Designing a nanobody against a BsuPI domain protein

The surface in question was a stretch of beta strands, bordered by loops and a little helix, where aromatic and aliphatic side chains lay among polar and charged ones. It belonged to an intracellular proteinase inhibitor BsuPI domain-containing protein from Micrococcaceae, and the sequence used may be a single domain of it.

Target sequence: MTVAAETDEKAYGPDEDPVLSLVVRNEGTEPCTVNVGTSQMEFVLTRADERVFSSIDCQQSSQDLQRTIAPGGEERATFEWSRKRSVPGCTPVDQDPAAGGYTLTTRLGARSSDPVEFTLQ

Starting nanobody: QVQLVESGGGLVQAGGSLRLSCAASGITSGINEMAWYRQDPGKQRALVARIYVKRGTDYDDSVKGRFTISRDNAKNTVHLQMNSLKPEDTAVYYCNALDILRGADYWGQGTQVTVSS

The two are predicted to dock like this:
Amino acid sequence: MTVAAETDEKAYGPDEDPVLSLVVRNEGTEPCTVNVGTSQMEFVLTRADERVFSSIDCQQSSQDLQRTIAPGGEERATFEWSRKRSVPGCTPVDQDPAAGGYTLTTRLGARSSDPVEFTLQ
Amino acid sequence: QVQLVESGGGLVQAGGSLRLSCAASGITSGINEMAWYRQDPGKQRALVARIYVKRGTDYDDSVKGRFTISRDNAKNTVHLQMNSLKPEDTAVYYCNALDILRGADYWGQGTQVTVSS
């Protein structure tokens, strides 16, 4: 089982919100049952080592979802990021994300993706 | 509160068609994807079709070419057009909406689809 991160574009204009994906792939030869619920997911955005956003910062609840993924199969979760910063505990953040280069990393349970880079204008 | 209400289920002959609808209310932000799942008696819920916020779709292999998921953004409604129905499609069909930011999976109460041979 591997976890990957994807973005729908590599660069986003001022009025475009990034679409972020977490992808779980079964690259093995046997079916694999895994919890792909929101209790296991995290999308993290960083800029120059600074954490800008995490999908779990404002979660009030979460759910489990067991799925069996066939060999060569995948499961996806995707959301559109509103270009708002977040911090643990969900206290409001006044500053909007700056223009520049960003890195997406996704996590499912103990598995993390390789980083994926993109640019905000 | 987000609420999902399914409609359009029923009894249909094999080879027939049904159109399921899911009306979503109370959605204020952050809905990332909507999907249809189905549950065979005694089984776990299985993905049938998914539609993402920016027009991507994903289908289980067993329904490709027969089922089409679509979204009406103006009405916050998702549809599943089911053509060439088979008895194996008999199941309770559930609408699902995912809000990753709130960590919430929203589910409707389900609508029964029965395909007779």

All structures and binding effects here were inferred by computation, and none was observed experimentally. Each design was made from the best one so far, the incumbent. The first incumbent was the starting nanobody, which could not be placed reliably on the target.

The first design made G103Y in CDR3, where the glycine had no assignable contacts. The result was a predicted loss. The variant also lacked a dependable pose, so no contact could explain it.

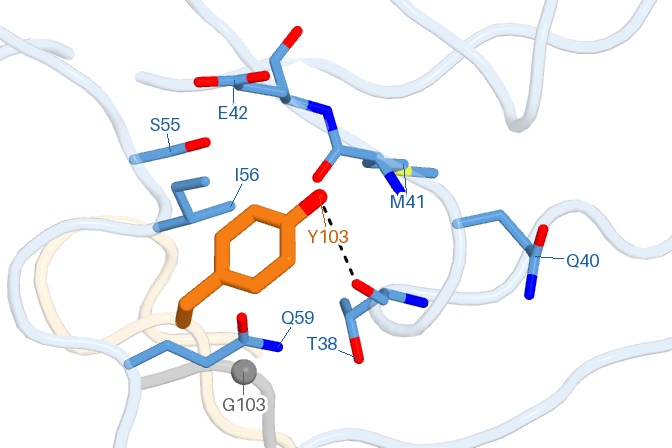
G103Y near target Thr38, Ser55 and Gln59, with the old side chain gray, the new one orange and target residues blue. Here and below, any dashes link polar atoms that lie close in one sampled model; a bond that most other predictions lack is treated as absent in the text.

Next came L101F, at a CDR3 leucine whose partners were equally uncertain. It came out behind in the prediction. The larger, aromatic side chain left the placement unresolved, and the cause of the loss unclear.

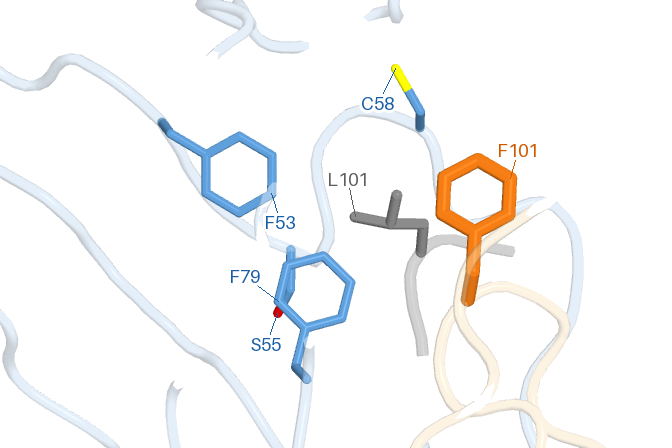
L101F beside target Phe53, Ser55 and Phe79.

D105Y replaced a CDR3 aspartate, again without defined contacts. This brought a large predicted gain and became the incumbent. The nanobody now had a credible pose, with its Tyr105 lying against target Gly37, Thr38, Gln63 and Leu65 and hydrogen bonding through its backbone to Gln63. The broad ring probably supplied an anchor that this version of the loop needed.

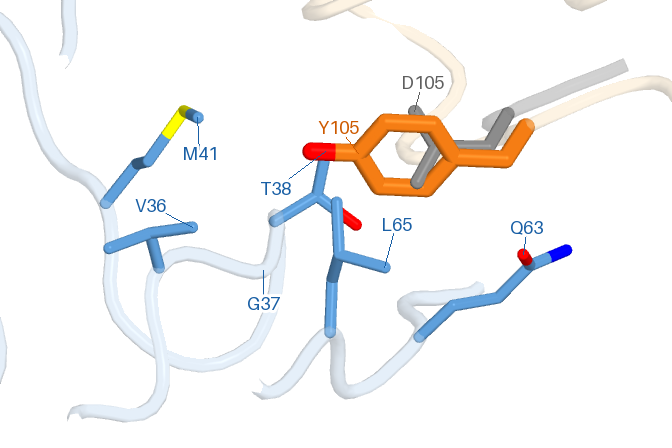
D105Y among target Gly37, Thr38, Gln63 and Leu65.

R102N and Y105G together removed that ring and changed a CDR3 arginine whose backbone bonded to target Ser61. The pair fell behind in the prediction. Binder Asn102 made backbone bonds with target Gln60 and Ser61, while Gly105 kept only its backbone bond to target Gln63. New contacts at target Thr78 and Phe79 apparently did not offset the lost packing, though neither substitution was isolated.

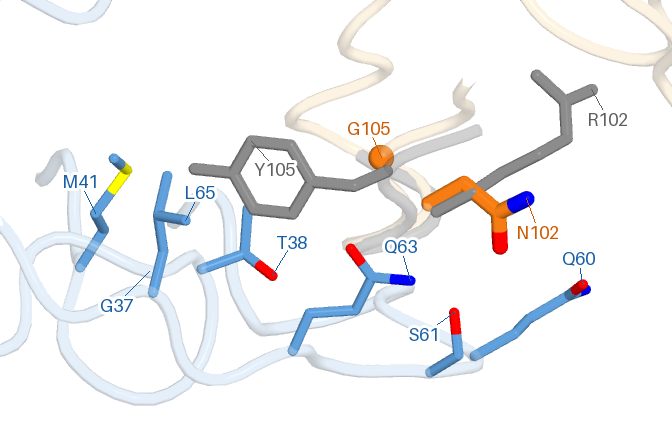
R102N and Y105G with target Thr38, Gln60, Ser61 and Gln63.

L101I was paired with G103Y. In the incumbent, Leu101 rested on target Phe53, Ser55 and Phe79, and the Gly103 backbone bonded to target Thr38. A large predicted loss followed, and the pose became unreliable. Since G103Y had already lost alone, a bulky residue at this point in the loop was the likelier cause.

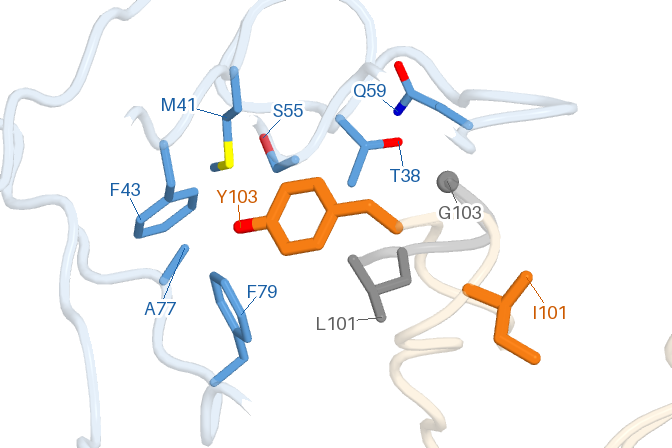
L101I and G103Y near target Thr38, Ser55 and Phe79.

E33K reversed the charge of a CDR1 glutamate that only grazed target Arg76, Ala77 and Thr78. It came out far behind in the prediction, with no trustworthy placement. A lysine so near target Arg76 may have been repelled.

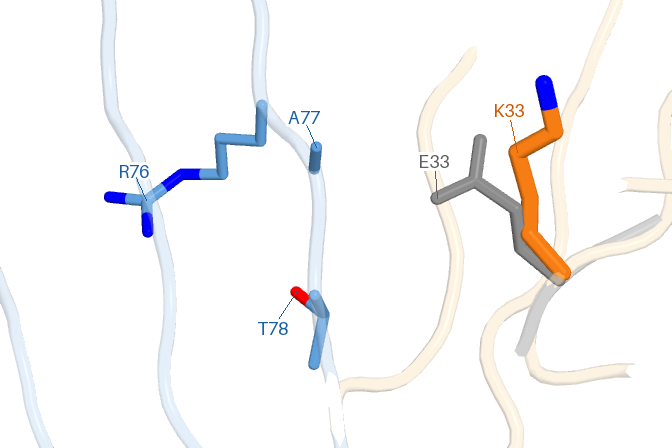
E33K laid onto the earlier design's pose, beside target Arg76, Ala77 and Thr78.

L101S put a small polar residue where leucine had met target Phe53, Ser55 and Phe79. The prediction was essentially unchanged, and the incumbent stayed. Serine merely brushed target Ser55, Cys58, Gln59 and Phe79, suggesting that the leucine's hydrophobic contact was worth less than it looked.

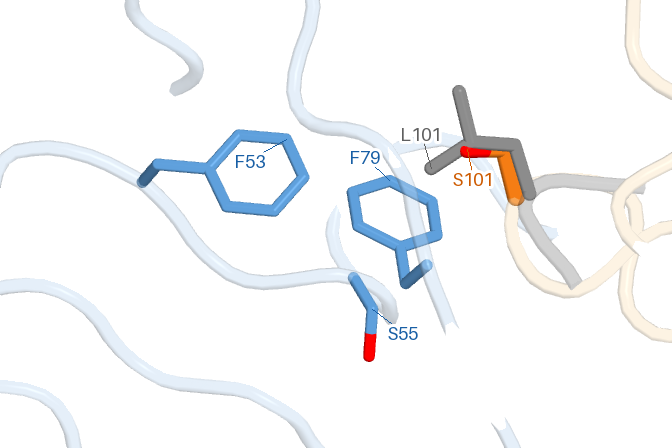
L101S facing target Phe53, Ser55 and Phe79.

R55D and I100N altered two loops. CDR2 Arg55 had touched target Thr78 while sitting near the like-charged Arg76, and CDR3 Ile100 had nestled against target Phe43 and Phe79, with a backbone bond to Gln59. The predicted loss was large, and no dependable pose remained. A polar amide would plausibly suit two phenyl rings poorly, but the aspartate could also have been responsible.

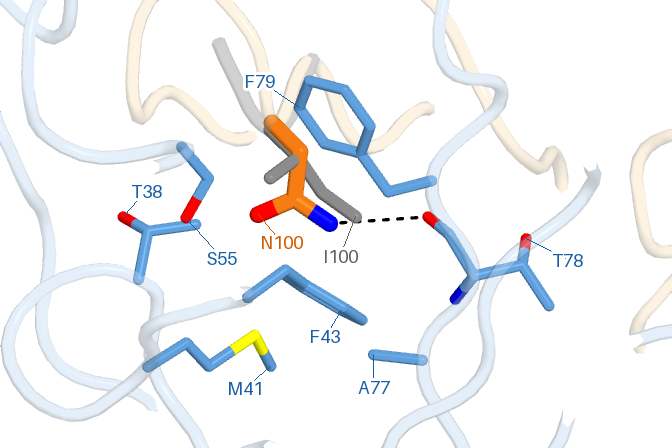
I100N among target Phe43, Ala77, Thr78 and Phe79.

L101V and Y105Q changed the leucine by target Phe53 and Phe79 and the tyrosine over target Gly37, Thr38, Gln63 and Leu65. This design came out behind in the prediction. Valine retained only target Phe79 and glutamine only the backbone bond to target Gln63, although binder Leu98 reached target Ala77. Since serine had been tolerated at 101, the missing ring seemed the more probable cost.

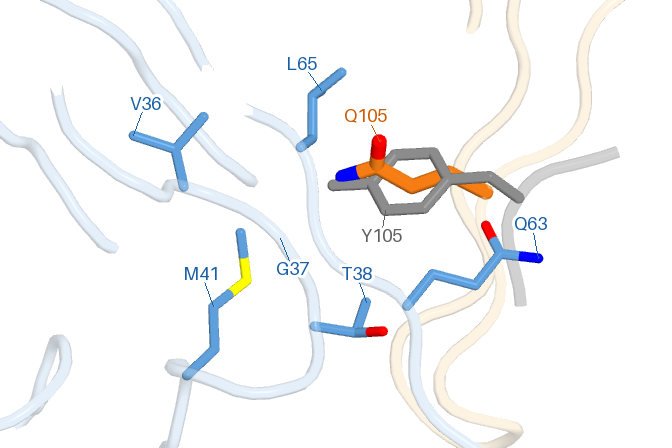
Y105Q beside target Gly37, Thr38, Gln63 and Leu65.

K54H and R55T were neighbors in CDR2. The lysine had contacted target Val19 and formed a salt bridge with Glu80, and the arginine had lain on target Thr78 near Arg76. The prediction stayed about level, so neither was kept. Histidine held on to target Val19 and hydrogen bonded to Asp8 and Glu80, while threonine made no lasting contact. New bonds and relief of repulsion may have balanced what was given up.

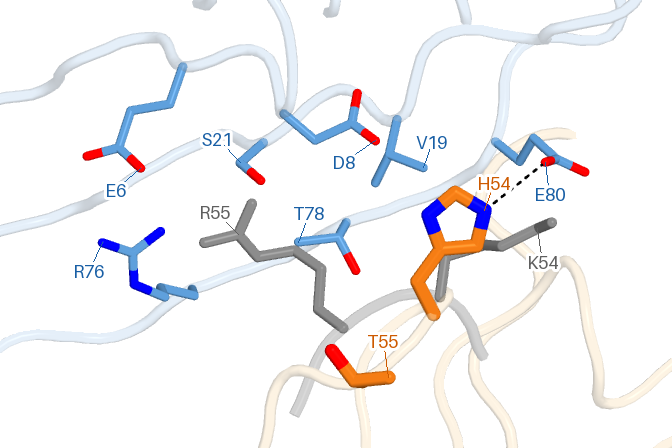
K54H and R55T with target Asp8, Val19, Arg76 and Glu80.

E33Q and L101S neutralized the glutamate skimming target Arg76 to Thr78 and shortened the leucine on target Phe53 and Phe79. A predicted gain made this the incumbent. Binder Gln33 hydrogen bonded to the backbone of target Arg76 and Thr78, Ser101 made only light contact, and binder Ile31 gained a backbone bond with target Glu80. L101S alone had been neutral, which pointed to the glutamine, whose amide can donate hydrogen bonds as well as accept them.

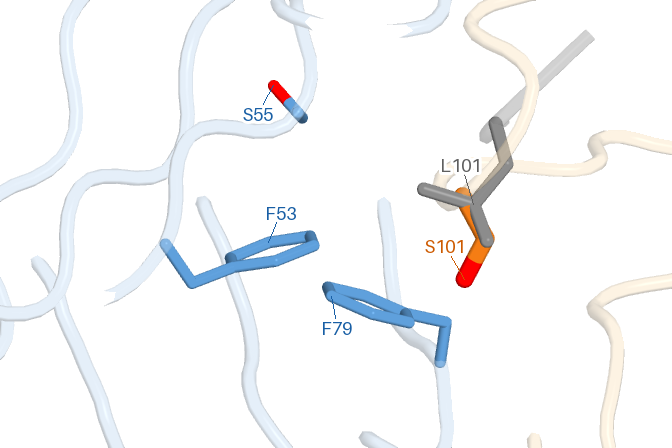
L101S with target Phe53, Ser55 and Phe79.

V53G and Y105D removed a CDR2 valine resting on target Val19 and the tyrosine, which now also bonded to the backbone of target Val36. The design came out far behind in the prediction. The pose shifted, glycine scarcely reached the target, and aspartate kept just the backbone bond to target Gln63. Binder Ile31 and Leu47 lost target Glu80 and Arg67, respectively. Removing two separate supports at once may have let the nanobody slide.

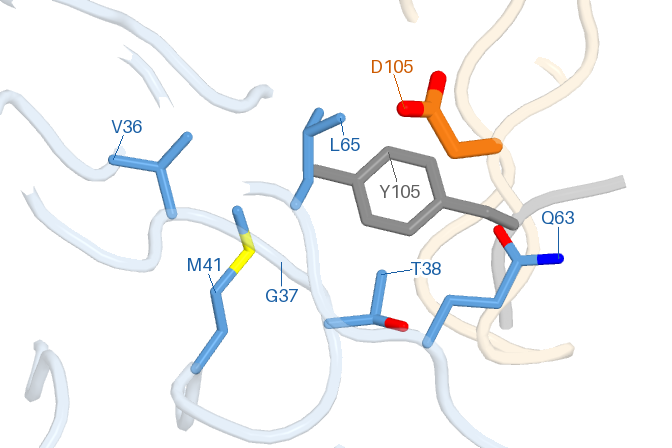
Y105D near target Val36, Thr38, Gln63 and Leu65.

Q33Y and Y52T replaced the glutamine bonded to the target backbone and a CDR2 tyrosine lying against target Arg76. The outcome was a large predicted loss, with the nanobody no longer reliably placed. Both old residues had held the same strand, so losing that grip was a plausible cause, though their shares could not be separated.

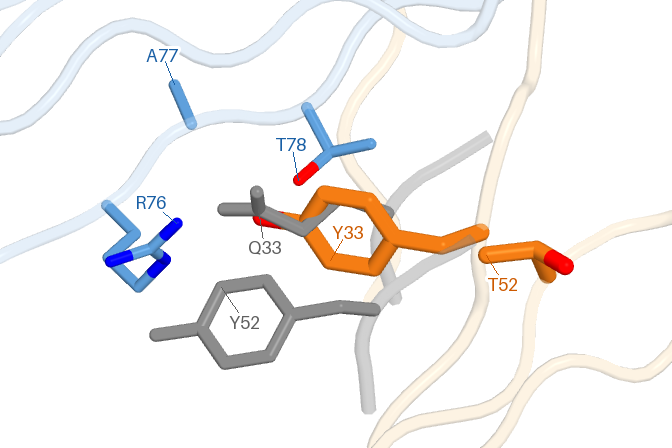
Q33Y and Y52T along target Arg76, Ala77 and Thr78.

K54N shortened the CDR2 lysine, which in this incumbent leaned on target Val19. It gave a predicted loss. Asparagine hardly reached that valine, binder Val53 lost its packing there too, and binder Ile31 let go of target Glu80. Together with the earlier histidine, this suggested that reach mattered more than charge at 54.

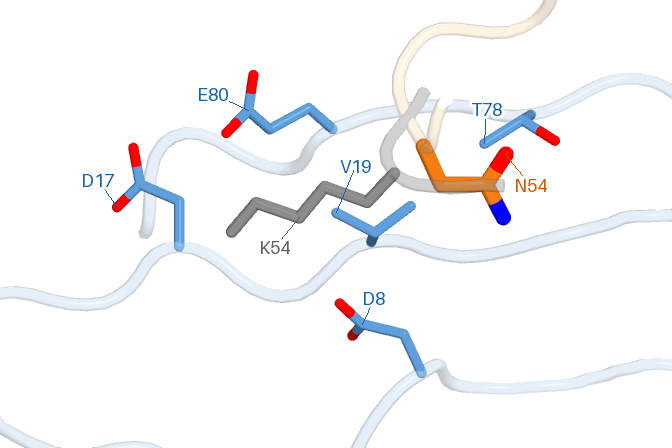
K54N beside target Asp8, Val19 and Glu80.

R102H was combined with Y105D. The arginine had lightly touched target Cys58, Gln59 and Gln60, and the tyrosine still covered target Gly37, Thr38, Gln63 and Leu65. The pair came out ahead in the prediction and was carried forward. Histidine lay against target Gln60 and bonded to it backbone to backbone, while aspartate hydrogen bonded to target Thr38 and contacted Gln63. Binder Ile100 spread onto target Ala77 and Thr78, and binder Gly103 bonded to the backbone of target Ser55. CDR3 had apparently resettled so that the ring was dispensable, a reminder that a residue's value depends on its neighbors.

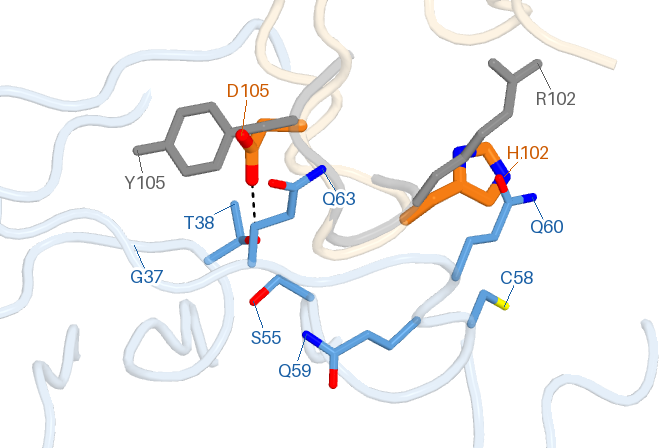
R102H and Y105D with target Thr38, Ser55, Gln60 and Gln63.

N32V and R55D changed a CDR1 asparagine with no persistent contact and the arginine that lay against target Arg76 despite their shared charge. The predicted loss was large, leaving no credible pose. Aspartate might have been expected to attract that target arginine, yet both designs containing it fared badly, and the contacts did not reveal why.

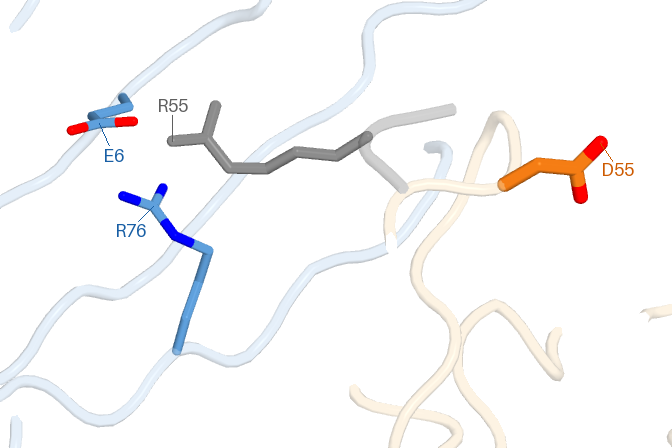
R55D laid onto the earlier design's pose, near target Glu6 and Arg76.

N32V then appeared with A104Q, at a CDR3 alanine seated on target Gln60 and Ser61. This yielded a predicted gain and a new incumbent. Valine made no steady contact, and glutamine only skimmed target Thr38 and Cys58 to Ser61. Elsewhere, binder Tyr37, Ser101 and Asp105 gained contacts with target Leu65, Phe79 and Gln63, respectively, while binder His102 and Tyr106 lost target Gln60. The benefit seemed indirect and could not be assigned to either substitution, but it cast suspicion on R55D in the preceding design.

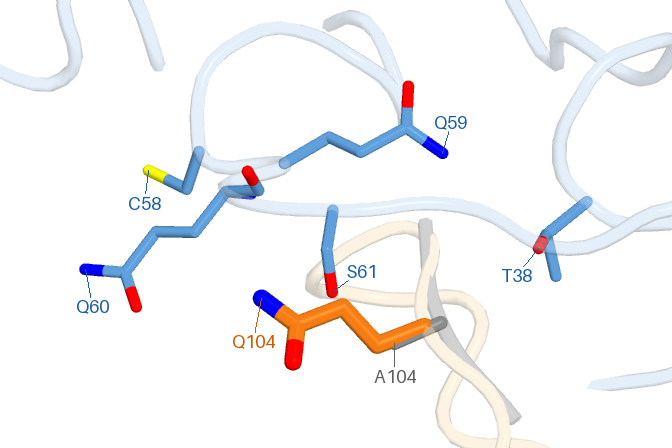
A104Q near target Thr38, Gln59, Gln60 and Ser61.

H102L and Q104S exchanged two CDR3 residues that both sat loosely by the target loop around Gln59. The prediction barely moved, and the incumbent was retained. Leucine and serine made similarly glancing contacts, so these side chains probably carried little of the interface.

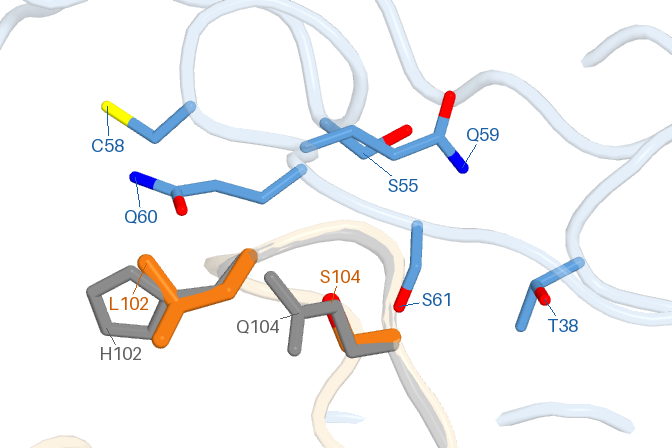
H102L and Q104S with target Ser55, Gln59, Gln60 and Ser61.

Q33E and G103A altered the glutamine bonded to the backbone of target Arg76 and Thr78 and the glycine whose backbone bonded to target Ser55 and Gln59. The design came out far behind in the prediction and could not be placed with confidence. Glutamate lacks the amide donor, and even a methyl group might have disturbed the loop at 103, so either could have contributed.

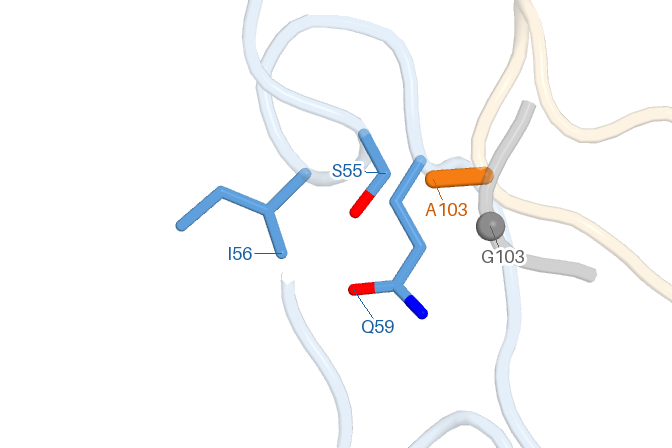
G103A beside target Ser55, Ile56 and Gln59.

The best design was therefore the one that added N32V and A104Q. It differed from the start by N32V, E33Q, L101S, R102H and A104Q, with position 105 back at aspartate. It came out far ahead of the start in the prediction and had a confidently modelled interface.

Final nanobody: QVQLVESGGGLVQAGGSLRLSCAASGITSGIVQMAWYRQDPGKQRALVARIYVKRGTDYDDSVKGRFTISRDNAKNTVHLQMNSLKPEDTAVYYCNALDISHGQDYWGQGTQVTVSS

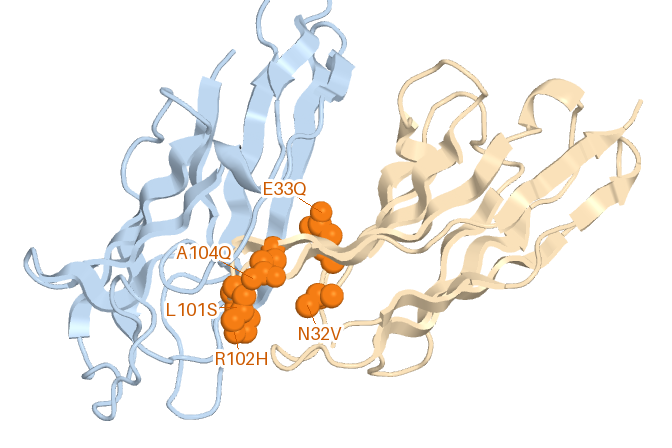
The whole final complex, with the target pale blue, the binder pale orange and side chains that differ from the start as orange spheres.

Overall, the predictions favored a binder that held the target strand from Glu75 to Glu80. That meant a neutral amide at binder 33 to bond with its backbone, an aromatic residue at 52 against target Arg76, and a hydrophobic one at 100 against target Phe43 and Phe79. A valine at binder 53 and a side chain at 54 long enough to reach target Val19 and Glu80 extended this grip. Binder Arg50 paired with target Glu75, and framework Tyr37, Leu47 and Trp107 covered target Leu65 and Arg67.

In CDR3, the predictions favored glycine at 103 and a residue at 105 that engaged target Thr38 and Gln63, either tyrosine or, with suitable neighbors, aspartate. Serine sufficed at 101, and 102 and 104 tolerated some variety. They disfavored lysine at 33, asparagine at 54, phenylalanine at 101 and added bulk at 103. On the weaker evidence of paired substitutions, they also argued against glutamate or tyrosine at 33, smaller residues at 52 and 53, aspartate at 55 and a polar residue at 100.